The starting design is an 89-residue minibinder that lays its second and third helices against a largely helical face of its target, a helicase (possibly a single domain of it).

Target sequence: MKFRFLLWAMGLLMAKASRNNPAFQQQLQDKDLVFQMQTLDGKVARHFIVSGQRISSKGGLHPQPAFAIAFKDAAYGFATLQAGNKQLAFMQGIQDKSIQIKGNPALVIWFQGLMKYLKPKKKA

Starting binder sequence: HHFSDRQIIRLVKKVIRNLRILIPKGNKNEKFLFTFLKSVLEYLAEDKGTLTRETFEMSAAILKKIAKENPSPTLQEAIDILELIVANV

Co-folded model of the target and the binder:
Amino acid sequence: MKFRFLLWAMGLLMAKASRNNPAFQQQLQDKDLVFQMQTLDGKVARHFIVSGQRISSKGGLHPQPAFAIAFKDAAYGFATLQAGNKQLAFMQGIQDKSIQIKGNPALVIWFQGLMKYLKPKKKA
Amino acid sequence: HHFSDRQIIRLVKKVIRNLRILIPKGNKNEKFLFTFLKSVLEYLAEDKGTLTRETFEMSAAILKKIAKENPSPTLQEAIDILELIVANV
């Protein structure tokens, strides 16, 4: 539930940033692709459609994403995305195969550049 | 008839207020989830976003999951408001 919620929230925040944030829009320039985040077993999945400097998302698996980030399970995916140093958490997960990347690895670097726009506001 | 967008946004702002109260009291996972939900709801209330049934159903669902382990009157009030929105969107 927590990982599914987080993927949903990220999709909504990216969609809003693609409409309202010029710096985010610039990161989407000349991108026309689908990328995916999921558990290895596919039971939790969301794909993100990037086109025309806009991004939207839909629950479930896409048949042919340009790249997919697969976490060994939902708890691991939630912990990775919650991490204070997400770049380190991704690197460690890839090294120990708890995170598997399918597709073009250069696009994962581009994706990591998007994540800085999704940080929650500071705690009260 | 259904609630107007202005009525829904007013109710969303009440939920945001409750989340603001809940965040400092929550454990690490709760703080993260409440903060992320608060950010989503603030976008909807401020950026003229599309108000969807799915948004409010998902919002209620995550709060209900938290309430199963750590209930409170402030959390329950937020859940009740979200369910009222779901029923009238």

From binder helix 2, Phe32, Leu33, Phe36, Leu37 and Val40 cover a hydrophobic patch that includes target Phe5, Leu6, Trp8, Leu13 and Phe78. Helix 3 lies along target Met1, Lys2, Phe5 and Trp8. All structures, and all verdicts on how a mutation affects binding, are computed rather than measured. Each trial alters the working design, the best one so far.

Problem: What does F32L, in binder helix 2, do to binding?

Solution: Predicted affinity decreases sharply. Phe32 rests against target Leu6, Phe78 and Gln82, whereas the leucine variant cannot be placed reliably. The smaller side chain probably fails to fill the ring's space.

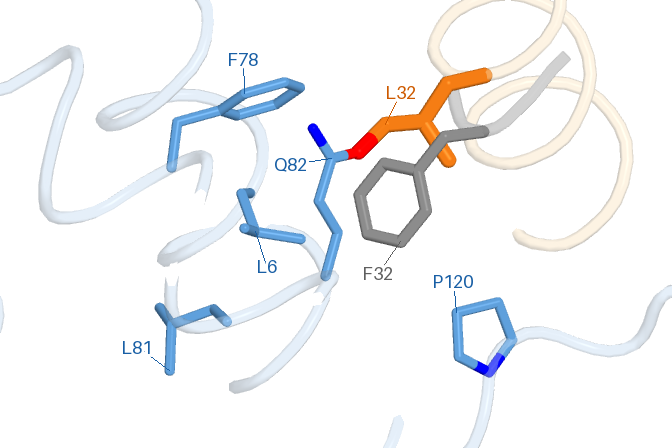
F32L near target Leu6, Phe78 and Gln82, with the old side chain gray, the new one orange and target residues blue. Dashes in these pictures mark polar contacts in a single prediction; the description keeps to bonds found in a majority of the models.

Problem: How does Y43F, which removes a hydroxyl farther along helix 2, fare?

Solution: It brings a large decrease in predicted affinity. Tyr43 lies against target Lys16, and with phenylalanine no dependable complex emerges. A polar tip may suit this charged neighborhood, although no specific hydrogen bond accounts for the loss.

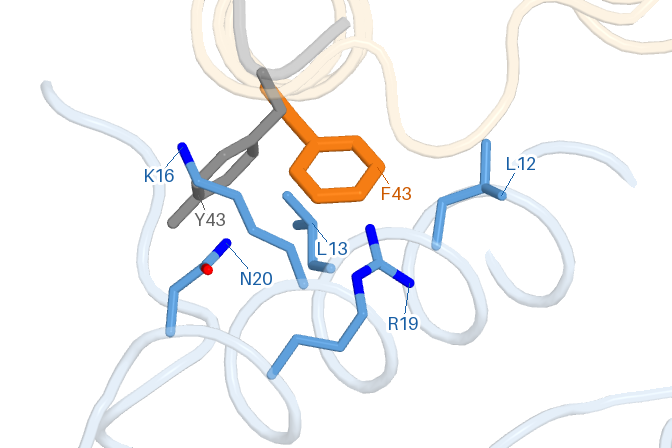
Y43F beside target Leu12, Lys16 and Arg19.

Problem: What follows from exchanging isomers in helix 2 with L37I?

Solution: Predicted affinity falls steeply. Leu37 touches target Phe5, but the variant's binding position is uncertain. Isoleucine branches closer to the backbone, which may spoil the fit against that ring.

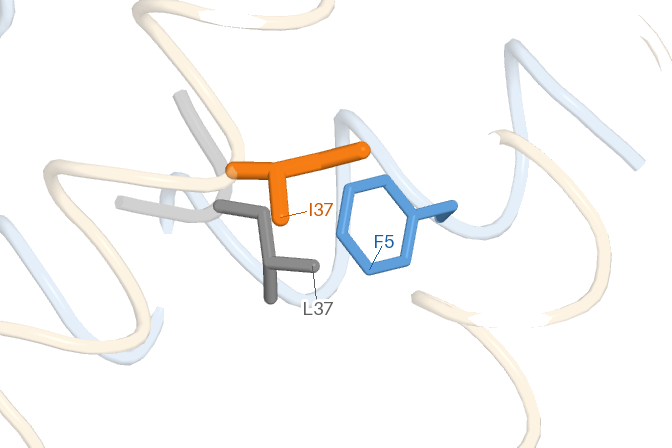
L37I next to target Phe5.

Problem: What happens when G49Q gives a binder loop residue a side chain?

Solution: Predicted affinity is about the same, so Gly49 stays. Glycine has no lasting target contact, while glutamine touches and hydrogen-bonds to target Arg19. The cost of ordering flexible side chains may offset that bond.

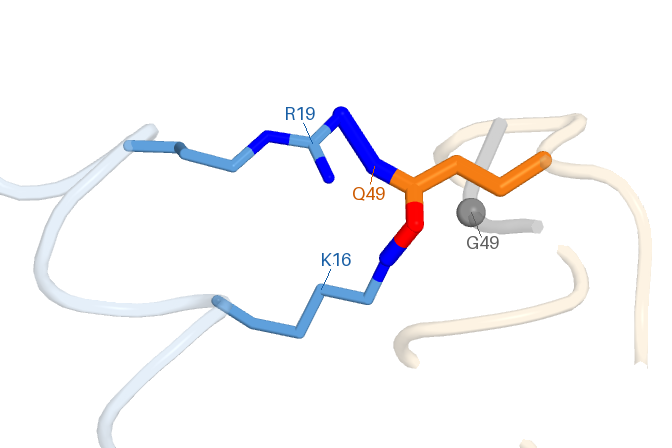
G49Q with target Lys16 and Arg19.

Problem: How does helix 3 respond to E54Y?

Solution: Predicted affinity decreases greatly. Glu54 only grazes target Trp8 and Arg46, yet the tyrosine variant has no trustworthy placement. Added bulk or the loss of negative charge near the arginine could be responsible.

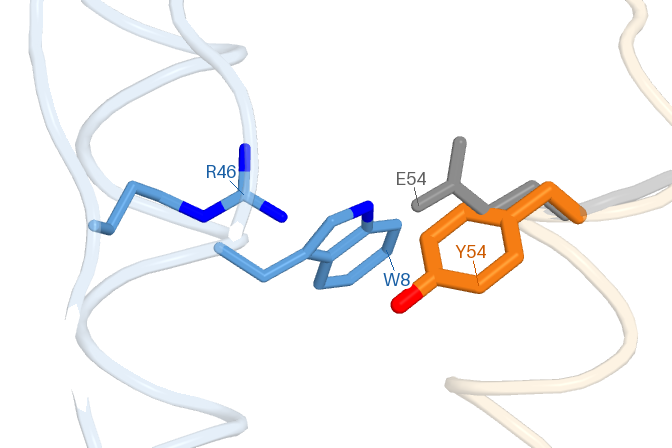
E54Y, overlaid on the earlier design's pose, with target Trp8 and Arg46.

Problem: What is the effect of R6K in helix 1?

Solution: Predicted affinity holds steady, and the mutation is left out. Neither side chain keeps hold of the target. A salt bridge appears elsewhere, between binder Glu46 and target Lys16, without evident benefit.

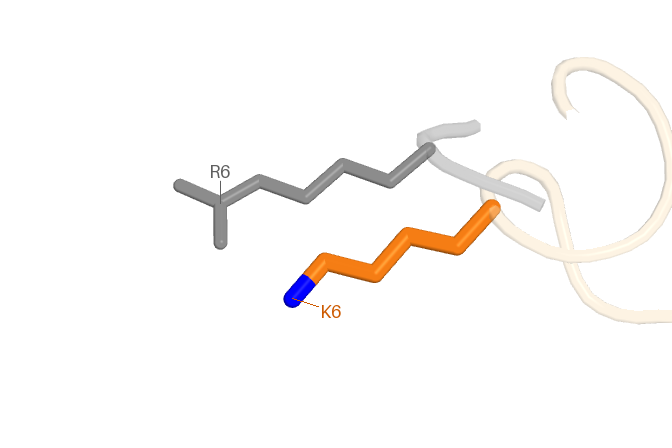
R6K, with no target residue close enough to draw.

Problem: Where does L33Y, in helix 2, take the design?

Solution: To much lower predicted affinity. Leu33 nestles against target Phe5 and Phe78, and with tyrosine the binder finds no convincing position. The space plausibly cannot accept a longer ring with a polar end.

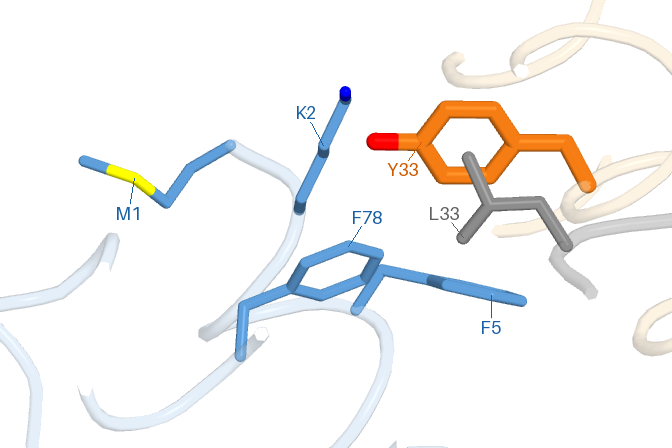
L33Y among target Lys2, Phe5 and Phe78.

Problem: What comes of adding a negative charge to helix 2 with N29E?

Solution: Predicted affinity increases greatly, and this becomes the working design. Asn29 hydrogen-bonds to target Gln82; Glu29 instead lies against target Lys2 and Phe78 and forms a salt bridge with that lysine. Both packing and charge pairing may contribute.

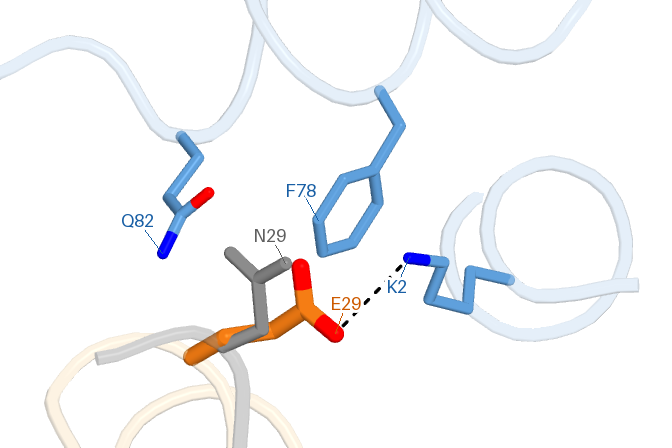
N29E with target Lys2, Phe78 and Gln82.

Problem: With Glu29 in place, what does L37R do?

Solution: Predicted affinity drops heavily. Leucine's contact with target Phe5 gives way to a complex that cannot be modelled with confidence. Alongside the isoleucine result, this suggests that the site needs both leucine's shape and its nonpolar character.

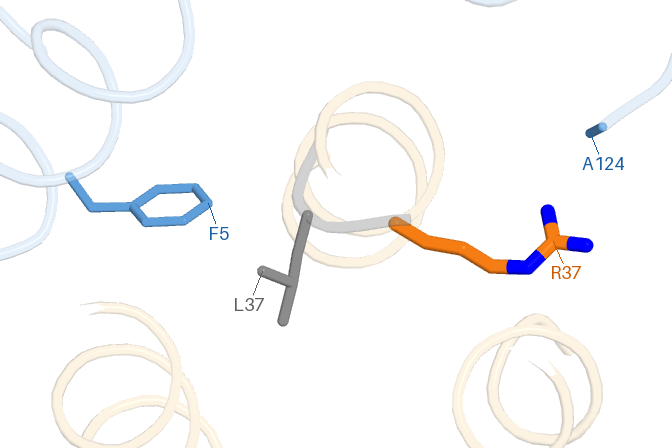
L37R, superimposed on the earlier design's pose, with target Phe5 and Ala124.

Problem: How does F32P compare with the working design?

Solution: Its predicted affinity is far lower, and no reliable bound arrangement remains. Like leucine, proline lacks the aromatic ring that meets target Leu6, Phe78 and Gln82. It may also distort helix 2, since it cannot donate a backbone hydrogen bond.

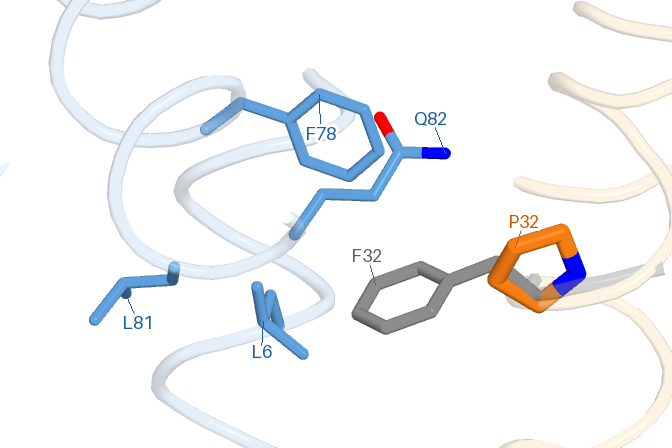
F32P, laid onto the earlier design's pose, with target Leu6, Phe78 and Gln82.

Problem: What does an aromatic ring in helix 3, through T55Y, change?

Solution: Predicted affinity decreases. Thr55 touches target Trp8, and tyrosine reaches both Trp8 and Leu12. The wider contact does not explain the loss, though the ring may be too bulky to sit comfortably.

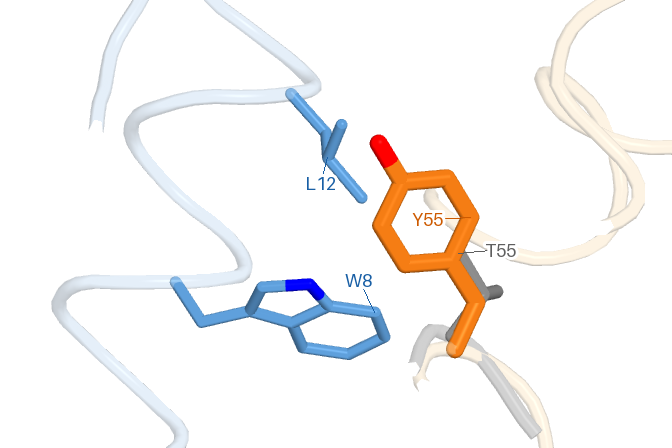
T55Y beside target Trp8 and Leu12.

Problem: What results from the charge reversal K65D in helix 3?

Solution: Predicted affinity increases, and Asp65 is carried forward. Lys65 touches target Met1 and Lys2, while aspartate keeps only Met1. Removing a positive charge beside target Lys2 probably relieves repulsion.

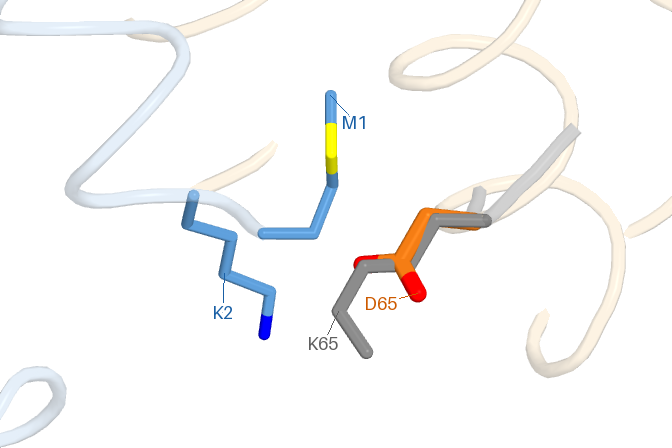
K65D near target Met1 and Lys2.

Problem: And I62L, one turn back along that helix?

Solution: The decrease in predicted affinity is large. Ile62 spans target Met1, Lys2 and Phe5, but leucine meets only Phe5. Isoleucine's branching seems better suited to covering the start of the target chain.

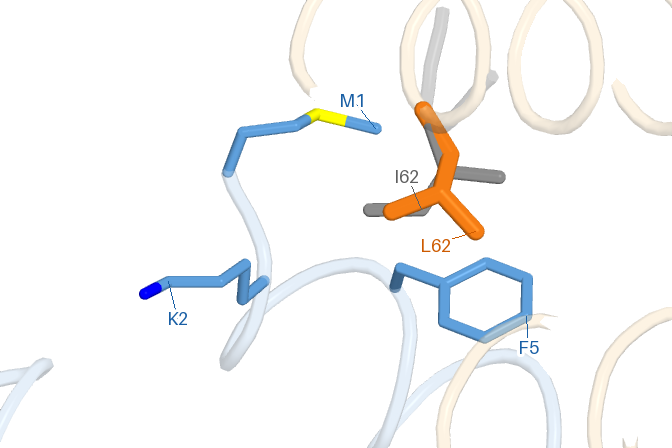
I62L with target Met1, Lys2 and Phe5.

Problem: How does an amide at binder position 55, T55N, perform?

Solution: Predicted affinity rises, so Asn55 joins the working design. It retains threonine's contact with target Trp8 and adds a hydrogen bond to it. Elsewhere, binder Tyr43 gains contact with target Leu12, and binder Asp47 forms a salt bridge with target Arg19, so the benefit may extend beyond one bond.

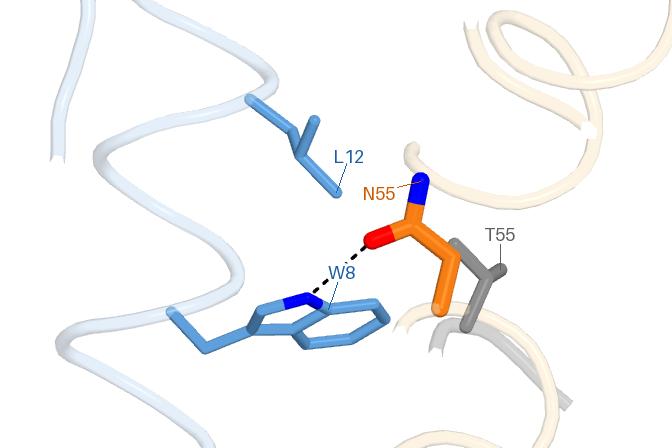
T55N alongside target Trp8 and Leu12.

Problem: What if that asparagine becomes methionine, N55M?

Solution: Predicted affinity decreases, and Asn55 stays. Methionine still touches target Trp8, but the hydrogen bond disappears, as do those new contacts with target Leu12 and Arg19. Together with the tyrosine trial, this points to a preference for a compact polar side chain.

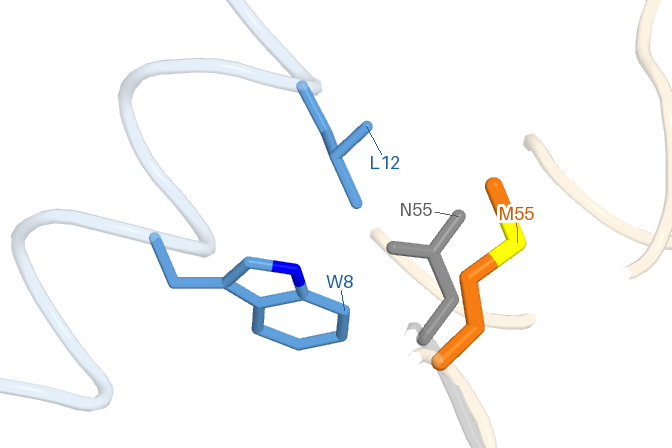
N55M alongside target Trp8 and Leu12.

Problem: What does lengthening a helix 3 side chain with S59Q bring?

Solution: A steep decrease in predicted affinity. Ser59 merely brushes target Trp8, whereas glutamine presses against it. Binder Glu46 gains a salt bridge to target Lys16, but binder Ala61 loses target Met1, suggesting that the extra bulk shifts the helix.

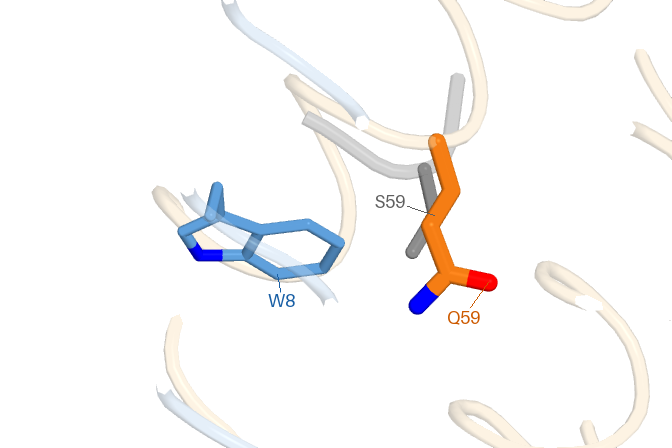
S59Q next to target Trp8.

Problem: What happens on revisiting binder position 29 with E29T?

Solution: Predicted affinity is essentially unchanged, and Glu29 is kept. Threonine preserves the contacts with target Lys2 and Phe78 and hydrogen-bonds to target Gln82, while binder Asp65 takes over the salt bridge to Lys2. These interactions may compensate for the missing glutamate.

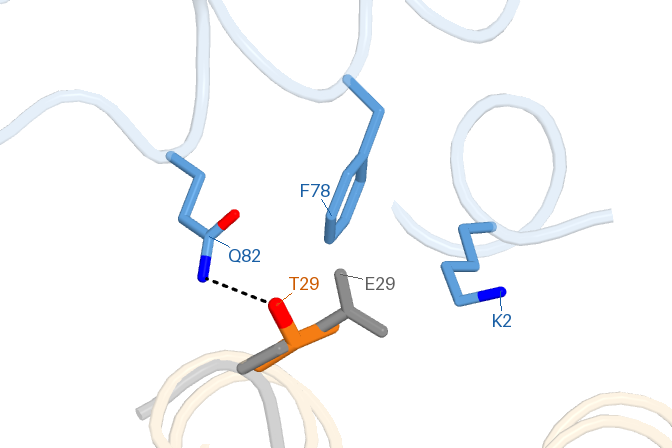
E29T with target Lys2, Phe78 and Gln82.

Problem: How does removing a charge from helix 2 with K38Q play out?

Solution: Predicted affinity stays level, so Lys38 remains. Neither lysine nor glutamine makes a persistent target contact, which probably explains the tolerance.

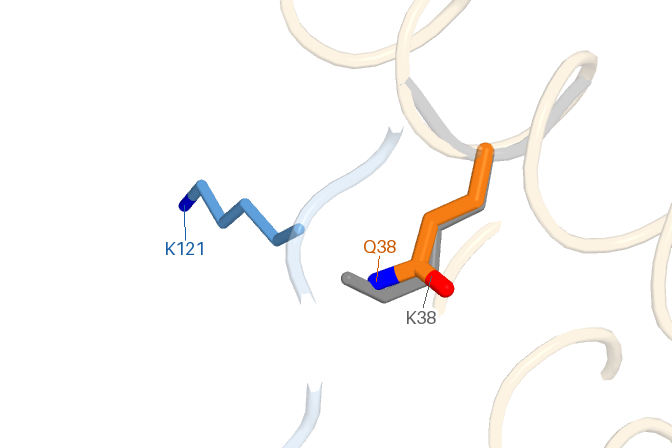
K38Q near target Lys121.

Problem: What does F36M, in the middle of helix 2, do?

Solution: It leaves predicted affinity about where it is, and Phe36 is retained. Both side chains touch target Phe5, Leu6 and Leu13, with methionine trading target Pro120 for Ala9. A flexible hydrophobic chain apparently covers this patch about as well as a ring.

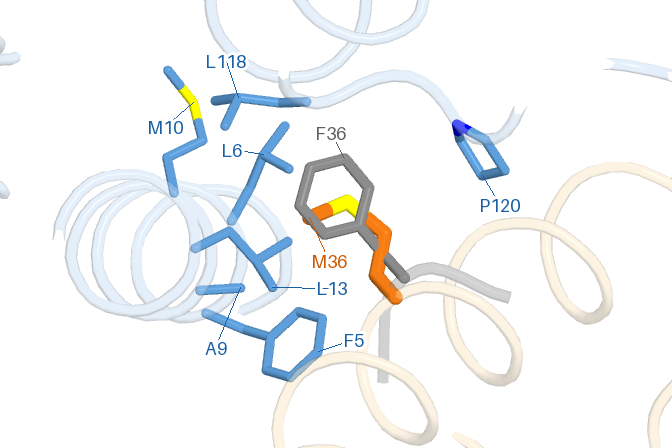
F36M among target Phe5, Leu6, Ala9, Leu13 and Pro120.

The best design overall is N29E+T55N+K65D, with a confidently modelled interface and far higher predicted affinity than the start.

Final binder sequence: HHFSDRQIIRLVKKVIRNLRILIPKGNKEEKFLFTFLKSVLEYLAEDKGTLTRENFEMSAAILKDIAKENPSPTLQEAIDILELIVANV

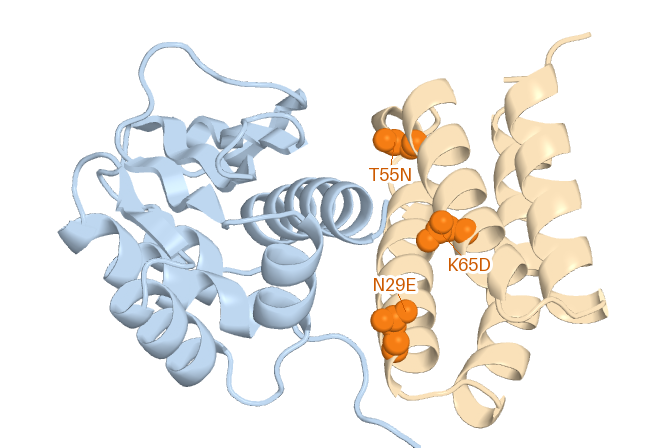
The final complex, with the target pale blue, the binder pale orange and side chains that differ from the start as orange spheres.

For this target, the predictions favor a closely fitted hydrophobic center. Binder Phe32 belongs against target Leu6 and Phe78, with binder Leu33, Leu37 and Ile62 gathered around target Phe5. Binder position 36 accepts phenylalanine or methionine, while position 43, beside target Lys16, prefers tyrosine to phenylalanine.

Around that center, they favor polar side chains matched to their neighbors. Near target Lys2, that means binder Asp65 together with glutamate or threonine at position 29. It also means binder Asn55 hydrogen-bonding to target Trp8, and binder Glu54 pairing with target Arg46. The changes to avoid in the binder are bulky side chains at 54, 55 and 59, a positive charge at 65, and reshaping of 32, 33, 37 or 62, where even a conservative mutation can sharply lower predicted affinity.